# Reshaping a minibinder for a translation elongation factor-like protein

Our target is a translation elongation factor-like protein.

Here is its sequence: MEEEQAQKDFGEEVGKVTHFFANINVAVIKLTEGELEDGDTIRIKGATTDFEQDVKSMQIDHEDIEKAEKGQEFGMKVKDRVRKHDKVYKT

And here is the minibinder we start from: GSEYMSESDISKLMIYVRYSFTEDGIKDKEKINEVLNLLYEGLKKNGKVKKLSEKQEEELADELKEAIRQGKSREEVVKIIEKYLQ

Structure prediction before any mutation:
């Protein structure tokens, strides 16, 4: 039905960027809904940001993780600059 | 905000330091984990650690990388970390 199409502009919003370490291109992302696993595809989008990439090499605290869950704040290499408050969508 | 590191600030620093090690080609995972565990324990043990500036974060990561490359002892690594736990 048409309700399904109305909900798929960018995929499911799952989180937001809370910090970016520009010298090593690492974003810190807070997952606010759902979950992410290695191999998922995400879109990071904000006023000056819009790109997709695969999820790989996530870290939380001092450990590598393969799955991020709601409420976690994790690091990830990103292929382009991001800014605080950019939104993260699971596609 | 607060003058002291939150749990989120600690998490961000740990993320930064770990990525910094692997980006600079440090491959000894056991030593990386040992150093990161010492850093984490130091940050958590002291309760109230003042937030680090971006320059201080970079300096800490650089000193720890060099300590790994030089084979410094556990005690020497702890001394490096303690300089930043003010």
């Amino acid at each position: 039905m048409e309700e399904e199409q109305a909900q798929k502009d960018f995929g499911e919003e799952v989180g937001k960027v809370t910090h970016f370490f520009a010298n090593i291109n690492v974003a810190v992302i807070k997952l606010t809904e759902g979950e992410l696993e290695d191999g998922d595809t995400i879109r990071i989008k904000g006023a000056t940001t819009d790109f997709e990439q695969d999820v790989k090499s996530m870290q939380i605290d001092h450990e590598d993780i393969e799955k991020a869950e709601k409420g976690q704040e994790f690091g990830m290499k990103v292929k382009d600059r991001v800014r605080k408050h950019d939104k993260v969508y699971k596609t | 905000g607060s003058e002291y590191m939150s749990e989120s600030d600690i998490s961000k620093l740990m993320i930064y330091v770990r990525y910094s090690f692997t980006e600079d080609g440090i491959k000894d995972k056991e030593k990386i984990n040992e150093v990161l565990n010492l850093l984490y324990e130091g940050l958590k043990k002291n309760g109230k650690v003042k937030k680090l500036s971006e320059k201080q974060e970079e300096e800490l990561a650089d000193e720890l990388k060099e300590a790994i490359r030089q084979g410094k002892s556990r005690e020497e690594v702890v001394k490096i970390i303690e300089k930043y736990l003010q």

However believable they look, all the structures and binding effects that follow are computed, not measured.

## 1. I15N

We begin in the binder's first helix with I15N. The original isoleucine rests against the target's Phe74 and Gly75. With asparagine there, predicted binding is far weaker, and the binder has no reliable placement. Glycine has no side chain, so the target probably offers a shallow hollow here, which a nonpolar group fills better than a water-loving amide. The starting design remains our parent sequence, the one we build on.

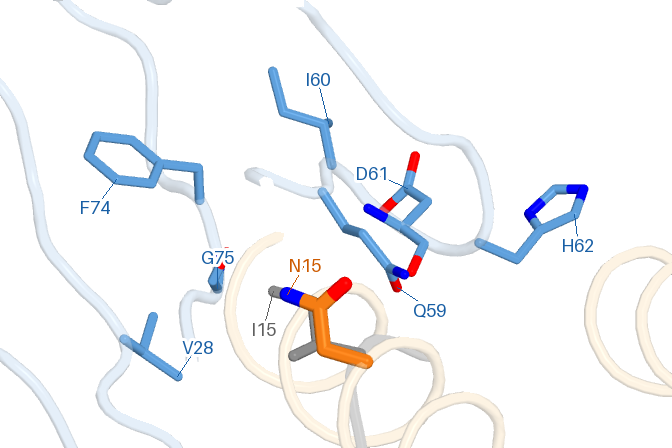
The I15N site near target Val28, Asp61, Phe74 and Gly75, with the old side chain gray, the new one orange and the target's residues blue. These views use one predicted model apiece and draw its polar contacts as dashes; the text goes by what most predictions agree on, which may be fewer bonds.

## 2. Y19W, E23W and Y40H

Next come Y19W, E23W and Y40H. The binder's Tyr19 lies against target Val26, Gln59 and Gly75 through Lys77, hydrogen-bonding to the backbone of Ser57 and Gly75. Its Glu23 touches target Ile24 and pairs with Lys77, while its Tyr40 meets target His62.

Predicted affinity falls, and no dependable complex emerges. Tryptophan may be too bulky at position 19, but we cannot separate the three substitutions.

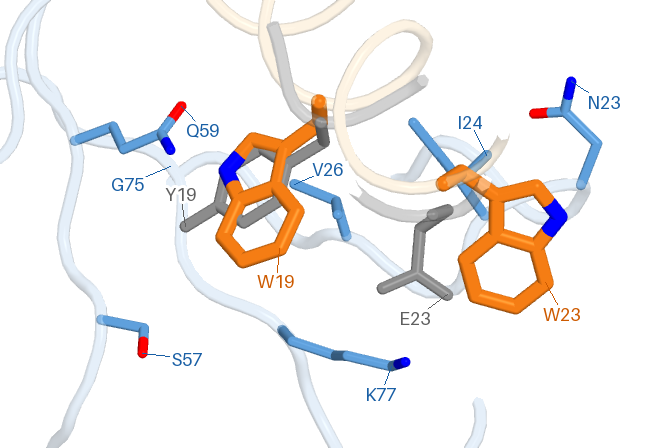
Y19W and E23W beside target Ile24, Val26, Gly75 and Lys77.

## 3. I15T and Y19I

Now consider I15T with Y19I, replacing two binder residues that both cover the target's Gly75. This variant comes out far behind in the prediction, with its position on the target unresolved. Both replacements are smaller, so together they may leave that surface poorly filled.

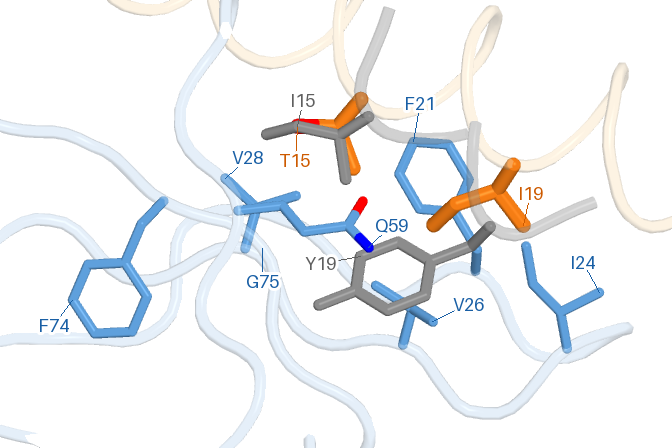
Y19I and I15T with target Val26, Val28, Phe74 and Gly75.

## 4. L36R

In the binder's second helix, L36R replaces a leucine that only grazes the target's His62. Predicted affinity is essentially unchanged, so we keep leucine. Arginine leans on His62 and hydrogen-bonds to its backbone, but binder Asn37 loses its bond to that histidine, and binder Glu23 its packing against target Lys77. The gains and losses may cancel.

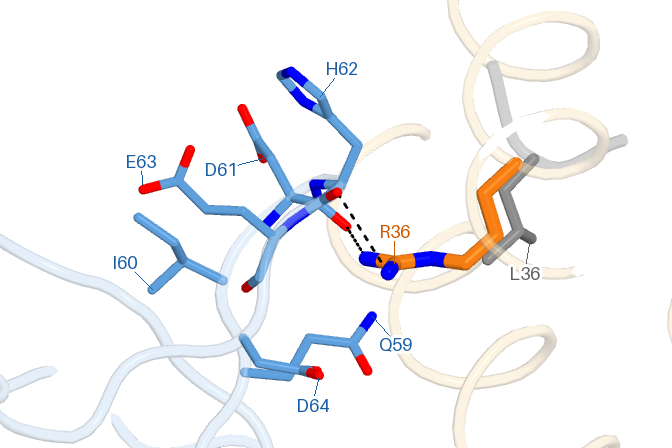
L36R near target Asp61, His62 and Glu63.

## 5. R18K and E23K

What about R18K with E23K? The binder's Arg18 touches target Gln59, bonds to the His62 backbone and forms a salt bridge with Asp64. Its Glu23 contacts target Ile24 and has a salt bridge to Lys77.

Predicted binding is much stronger, and this becomes the parent sequence. Lys18 keeps arginine's contacts and adds packing against target His62. Lys23 stays on target Ile24 and bonds to the Asn23 backbone, while binder Ile15 gains contact with target Val28 and Asp61. The helix may be seating more snugly, even with a salt bridge gone, though neither substitution can claim the credit alone.

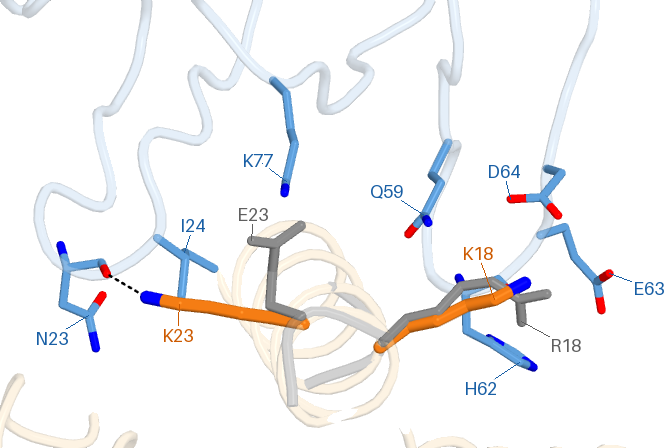
R18K and E23K with target Asn23, Ile24, His62, Asp64 and Lys77.

## 6. K12G

K12G removes a binder side chain that lies across the target's His19 and Val28 and pairs with Glu73. Predicted affinity decreases sharply, and we get no trustworthy bound arrangement. Glycine offers no side-chain packing and tends to loosen helices; either could be responsible.

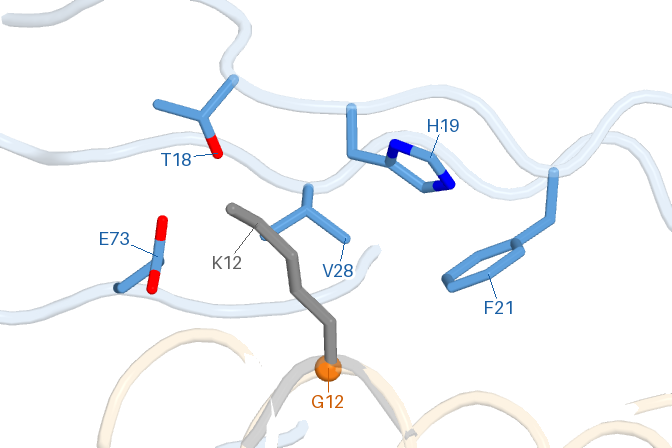
K12G, laid onto the parent's pose, near target His19, Val28 and Glu73.

## 7. S20N and N37S

This step combines S20N and N37S. The binder's Ser20 just brushes target Ile24, and its Asn37 hydrogen-bonds to target His62. The pair is inferior by the score. Asn20 adds no real contact, and Ser37 hardly reaches the histidine, so the missing hydrogen bond is a plausible cost.

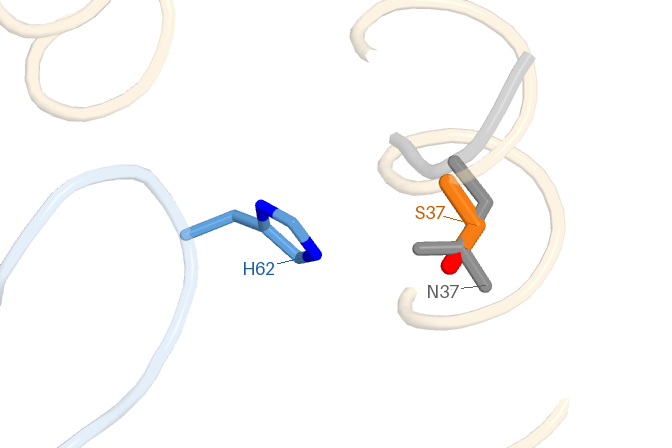
N37S beside target His62.

## 8. T22E

With T22E we change a binder threonine that has no lasting contact with the target. Predicted affinity rises, and we carry the substitution forward. The longer glutamate reaches target Gln59 and forms a hydrogen bond, which apparently outweighs sitting near the negative charge of target Asp64.

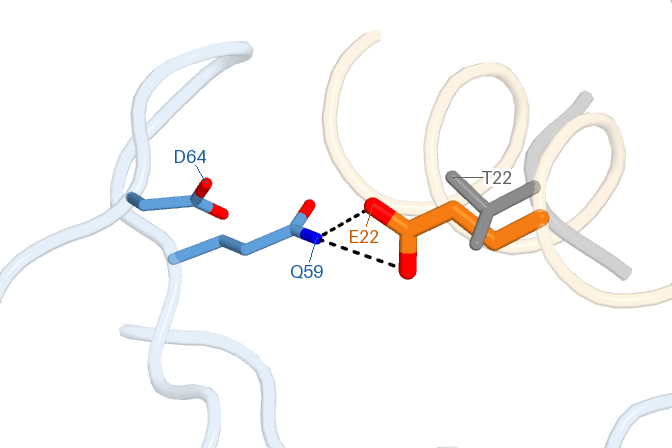
T22E with target Gln59 and Asp64.

## 9. Y19F and K23Y

Now take Y19F and K23Y. The binder's Tyr19 sits on the target surface around Val26, bonding to the backbone of Ser57, Gly75 and Met76. Its Lys23 touches target Ile24.

The variant comes out ahead in the prediction and is our new parent sequence. Phe19 preserves the packing without the hydrogen bonds, Tyr23 rests on target Ile24, and binder Lys18 loses its bond to the target's His62 backbone. So the hydroxyl at 19 looks dispensable. The gain could come from burying a less polar ring there, or from covering Ile24 better.

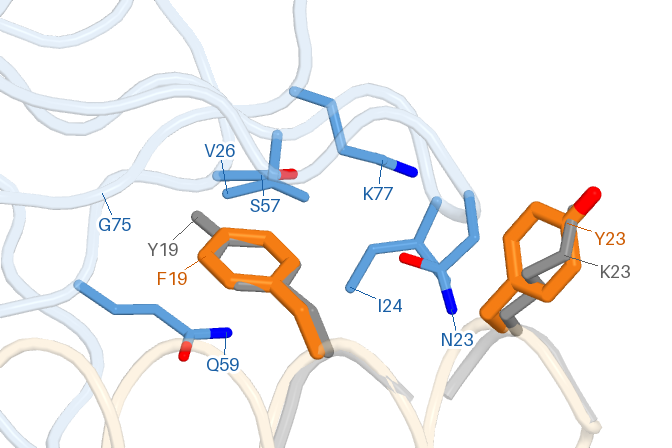
Y19F and K23Y among target Ile24, Val26, Ser57 and Gly75.

## 10. E58I and D62N

We move to the binder's third helix for E58I and D62N. Its Glu58 skims target Asn23, and its Asp62 has no regular partner on the target. Predicted binding stays about level, and we adopt neither. The new residues are equally uninvolved, presumably too peripheral to matter.

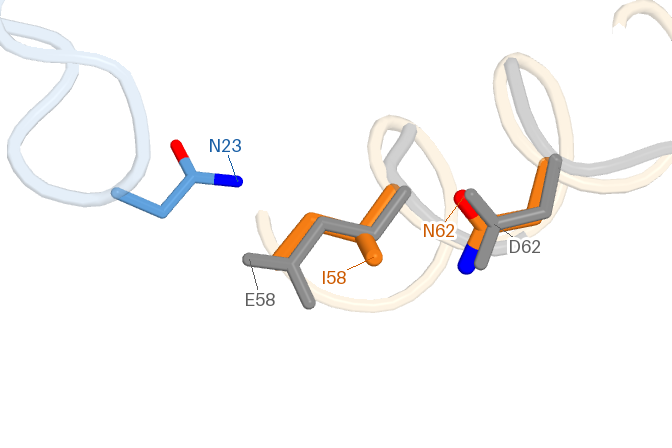
E58I and D62N, shown with target Asn23.

## 11. S8K and M14N

Back on the first helix, we have S8K and M14N. The binder's Ser8 hydrogen-bonds to target Glu73, and its Met14 lies against target Asp61 and His62.

Predicted affinity decreases. Lys8 forms a salt bridge with Glu73, but binder Lys12 loses its own, and binder Ile15 leaves target Val28. Asn14 still touches both loop residues. We may simply have traded one salt bridge for another while giving up methionine's nonpolar surface.

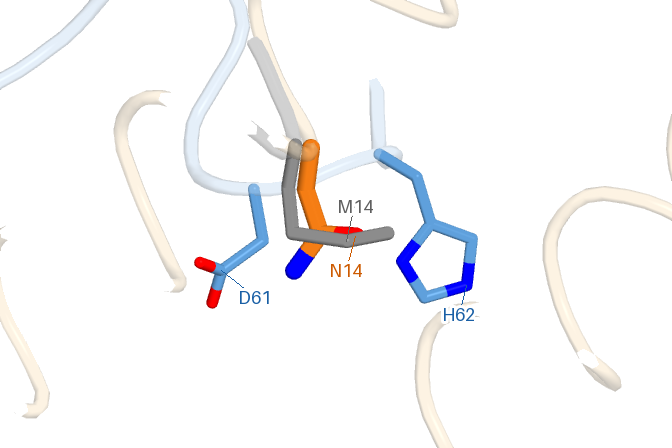
M14N next to target Asp61 and His62.

## 12. M14Y and Y16F

Here M14Y accompanies Y16F. The binder's Met14 contacts target Asp61 and His62, while its Tyr16 covers target Phe21, Asn23 and Ile24 and hydrogen-bonds to Asn23.

The result is far inferior by the score. Tyr14 adds a bond to the target's His62 backbone, but Phe16 lets go of Asn23. Binder Ile15 also parts from target Asp61, and binder Lys18 replaces Glu22 in bonding to target Gln59. The missing hydroxyl, or a helix displaced by the larger residue at 14, could explain this.

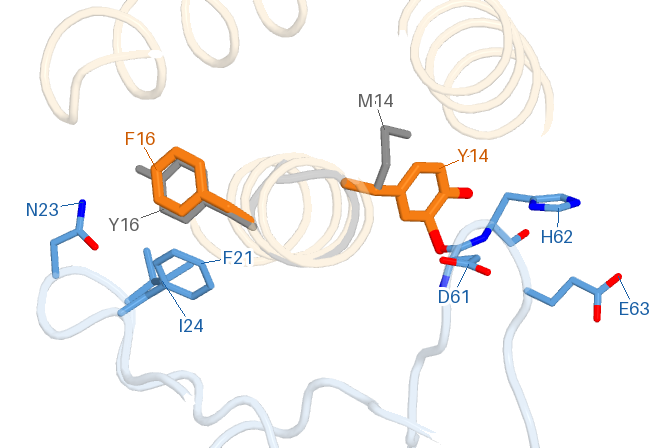
Y16F and M14Y with target Phe21, Asn23, Asp61 and His62.

## 13. S11H and I15H

S11H and I15H introduce two histidines. The binder's Ser11 hydrogen-bonds to target Asp61; its Ile15 nestles among target Val28, Asp61, Phe74 and Gly75 and shares a backbone hydrogen bond with Asp61. Predicted affinity falls steeply, leaving the binding geometry uncertain. A polar ring at 15 probably suits this hollow poorly, echoing step 1, although His11 may contribute.

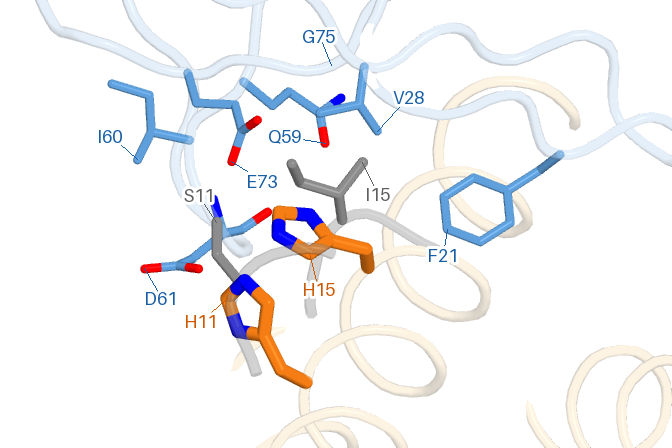
I15H and S11H near target Val28, Asp61 and Gly75.

## 14. S8R, K12I and Y40K

Now we have S8R, K12I and Y40K together. The binder's Ser8 and Lys12 both engage target Glu73, with the lysine also touching His19 and Val28. Its Tyr40 leans on target His62.

Predicted affinity increases, and all three enter the parent sequence. Arg8 takes over the Glu73 salt bridge, Ile12 settles against target Phe21 and Val28, and Lys40 pairs with target Asp61. Binder Lys18 regains its His62 backbone bond, though Ser11 loses a bond to target Asp61 and Ile15 its contact with target Val28. A reasonable reading is a division of labor, with positive charges meeting acids and isoleucine covering nonpolar surface.

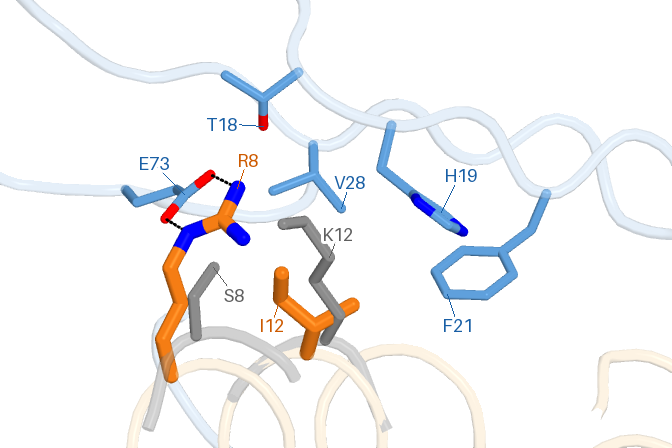
K12I and S8R facing target His19, Phe21, Val28 and Glu73.

## 15. K18Y and Y23V

K18Y replaces the binder lysine that contacts target Gln59, His62 and Asp64, and Y23V replaces the ring on target Ile24. Here predicted binding is weaker. Tyr18 bonds to Gln59 but cannot make the Asp64 salt bridge, while Val23 still touches Ile24. Binder Met14 also comes away from target Asp61 and His62. New contacts, including a salt bridge from binder Glu22 to target Lys77, seem not to compensate for a looser hold on that loop.

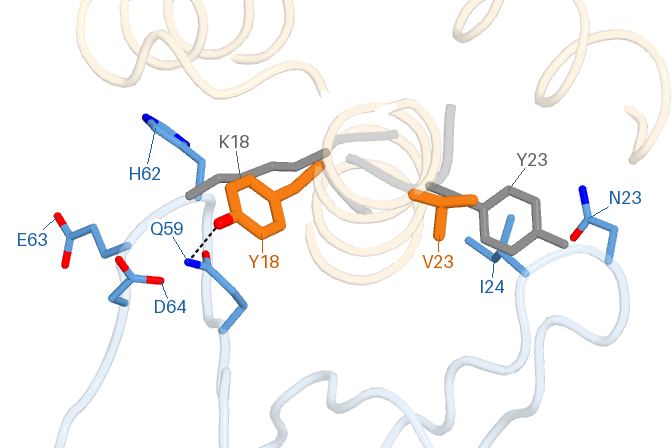
K18Y and Y23V with target Ile24, Gln59, His62 and Asp64.

## 16. I15S and S20W

Consider I15S with S20W. The binder's Ile15 sits against target Asp61, Phe74 and Gly75, whereas its Ser20 scarcely meets target Ile24.

This pair comes out behind in the prediction. Ser15 bonds to the target backbone at Asp61 and His62, and Trp20 covers target Asn23 and Ile24. Among other shifts, binder Tyr16 and Asn37 lose their hydrogen bonds to the target. The new contacts probably cannot replace those bonds and isoleucine's packing.

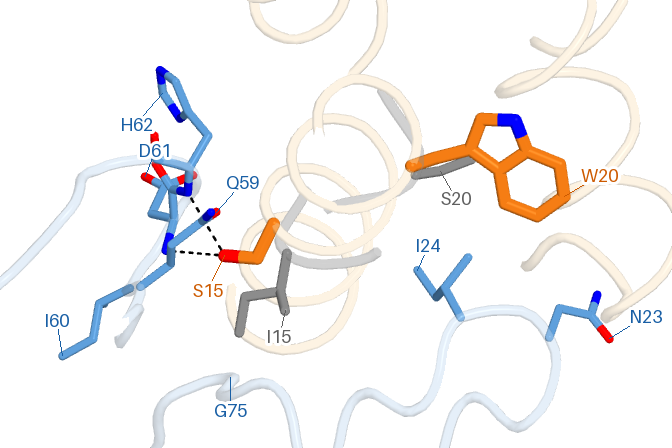
I15S and S20W near target Asn23, Ile24, Asp61 and His62.

## 17. F19D

F19D puts aspartate where the binder's ring lies on target Val26, Gln59, Gly75, Met76 and Lys77. Predicted binding is much weaker, and no convincing complex forms. Despite the positive Lys77 nearby, losing the ring and shielding a charge from water are likely too costly.

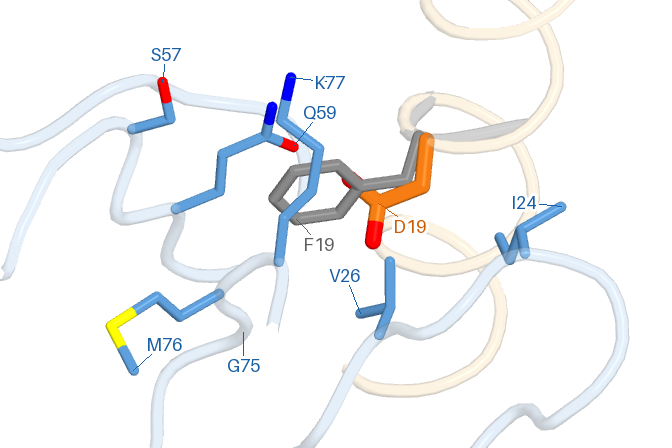
F19D, laid onto the parent's pose, with target Val26, Gly75, Met76 and Lys77.

## 18. Y16T and E22M

Next are Y16T and E22M. The binder's Tyr16 touches target Phe21 and Ile24 and bonds to Asn23; its Glu22 bonds to target Gln59, close to Asp64.

We see a large fall in predicted affinity. Thr16 reaches only Phe21, Met22 makes glancing contact with Gln59, and binder Ile12 slips off target Val28. Losing the ring and both hydrogen bonds probably outweighs any relief of charge repulsion.

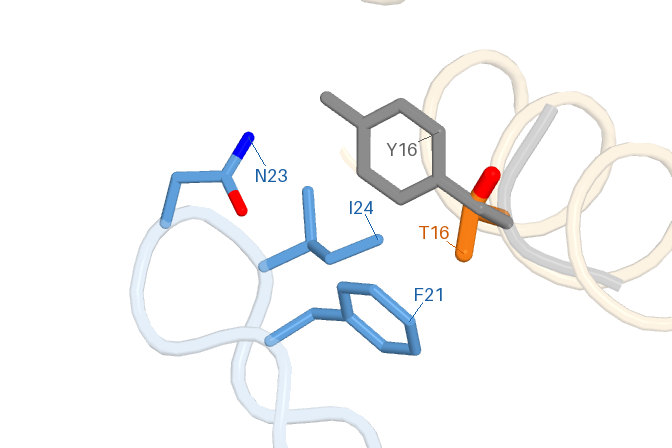
Y16T beside target Phe21, Asn23 and Ile24.

## 19. E58N

E58N changes the third-helix glutamate that lightly touches the target's Asn23. Predicted affinity hardly moves, and the parent sequence stands. Asparagine makes the same marginal contact, again suggesting that this position contributes little.

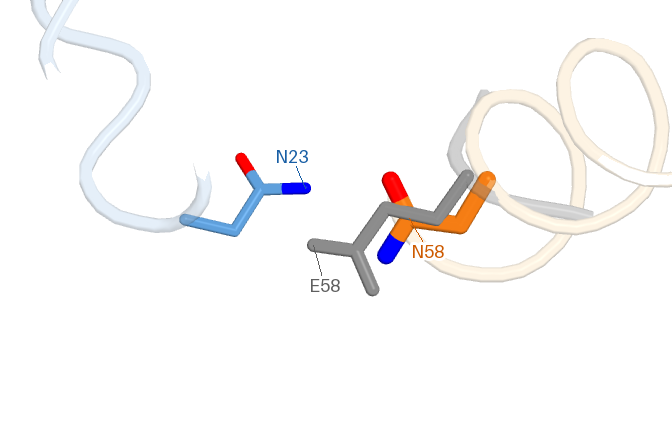
E58N near target Asn23.

## What this target wants from a binder

The best design is the one from step 14, with far stronger predicted binding than our starting point. It carries S8R, K12I, R18K, Y19F, T22E, E23Y and Y40K.

Here is its sequence: GSEYMSERDISILMIYVKFSFEYDGIKDKEKINEVLNLLKEGLKKNGKVKKLSEKQEEELADELKEAIRQGKSREEVVKIIEKYLQ

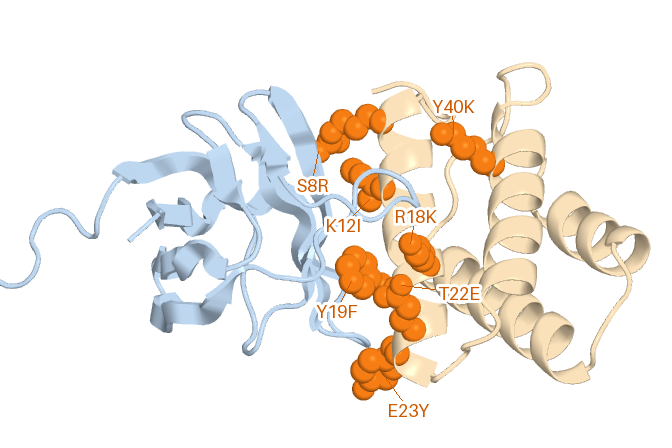
The whole final complex, with the target pale blue, the binder pale orange and side chains that differ from the start as orange spheres.

So what should we take away? The predictions favor a helix that lays nonpolar side chains across the target's strands: Ile12 on target Phe21 and Val28, Ile15 on target Phe74 and Gly75, and Phe19 on the target surface around Val26. Beside them, binder Tyr16 and Tyr23 cover the target's Ile24, with Tyr16 also bonding to Asn23.

Around that center, they favor positive side chains facing the target's acids: Arg8 with Glu73, Lys18 with Asp64, and Lys40 with Asp61. Binder Glu22 and Asn37 supply hydrogen bonds to target Gln59 and His62, and binder Met14 rests on the same loop. Of the retained substitutions, only T22E is tested alone, so the others are best read as favorable combinations.

The predictions argue against polar residues at binder position 15, aspartate at 19 and glycine at 12. More tentatively, they discourage replacing Tyr16 or Met14, resizing the ring at 19, or removing the charge at 18. The third-helix substitutions make little difference. Above all, they favor keeping the nonpolar center filled and adding polar contacts around its edge.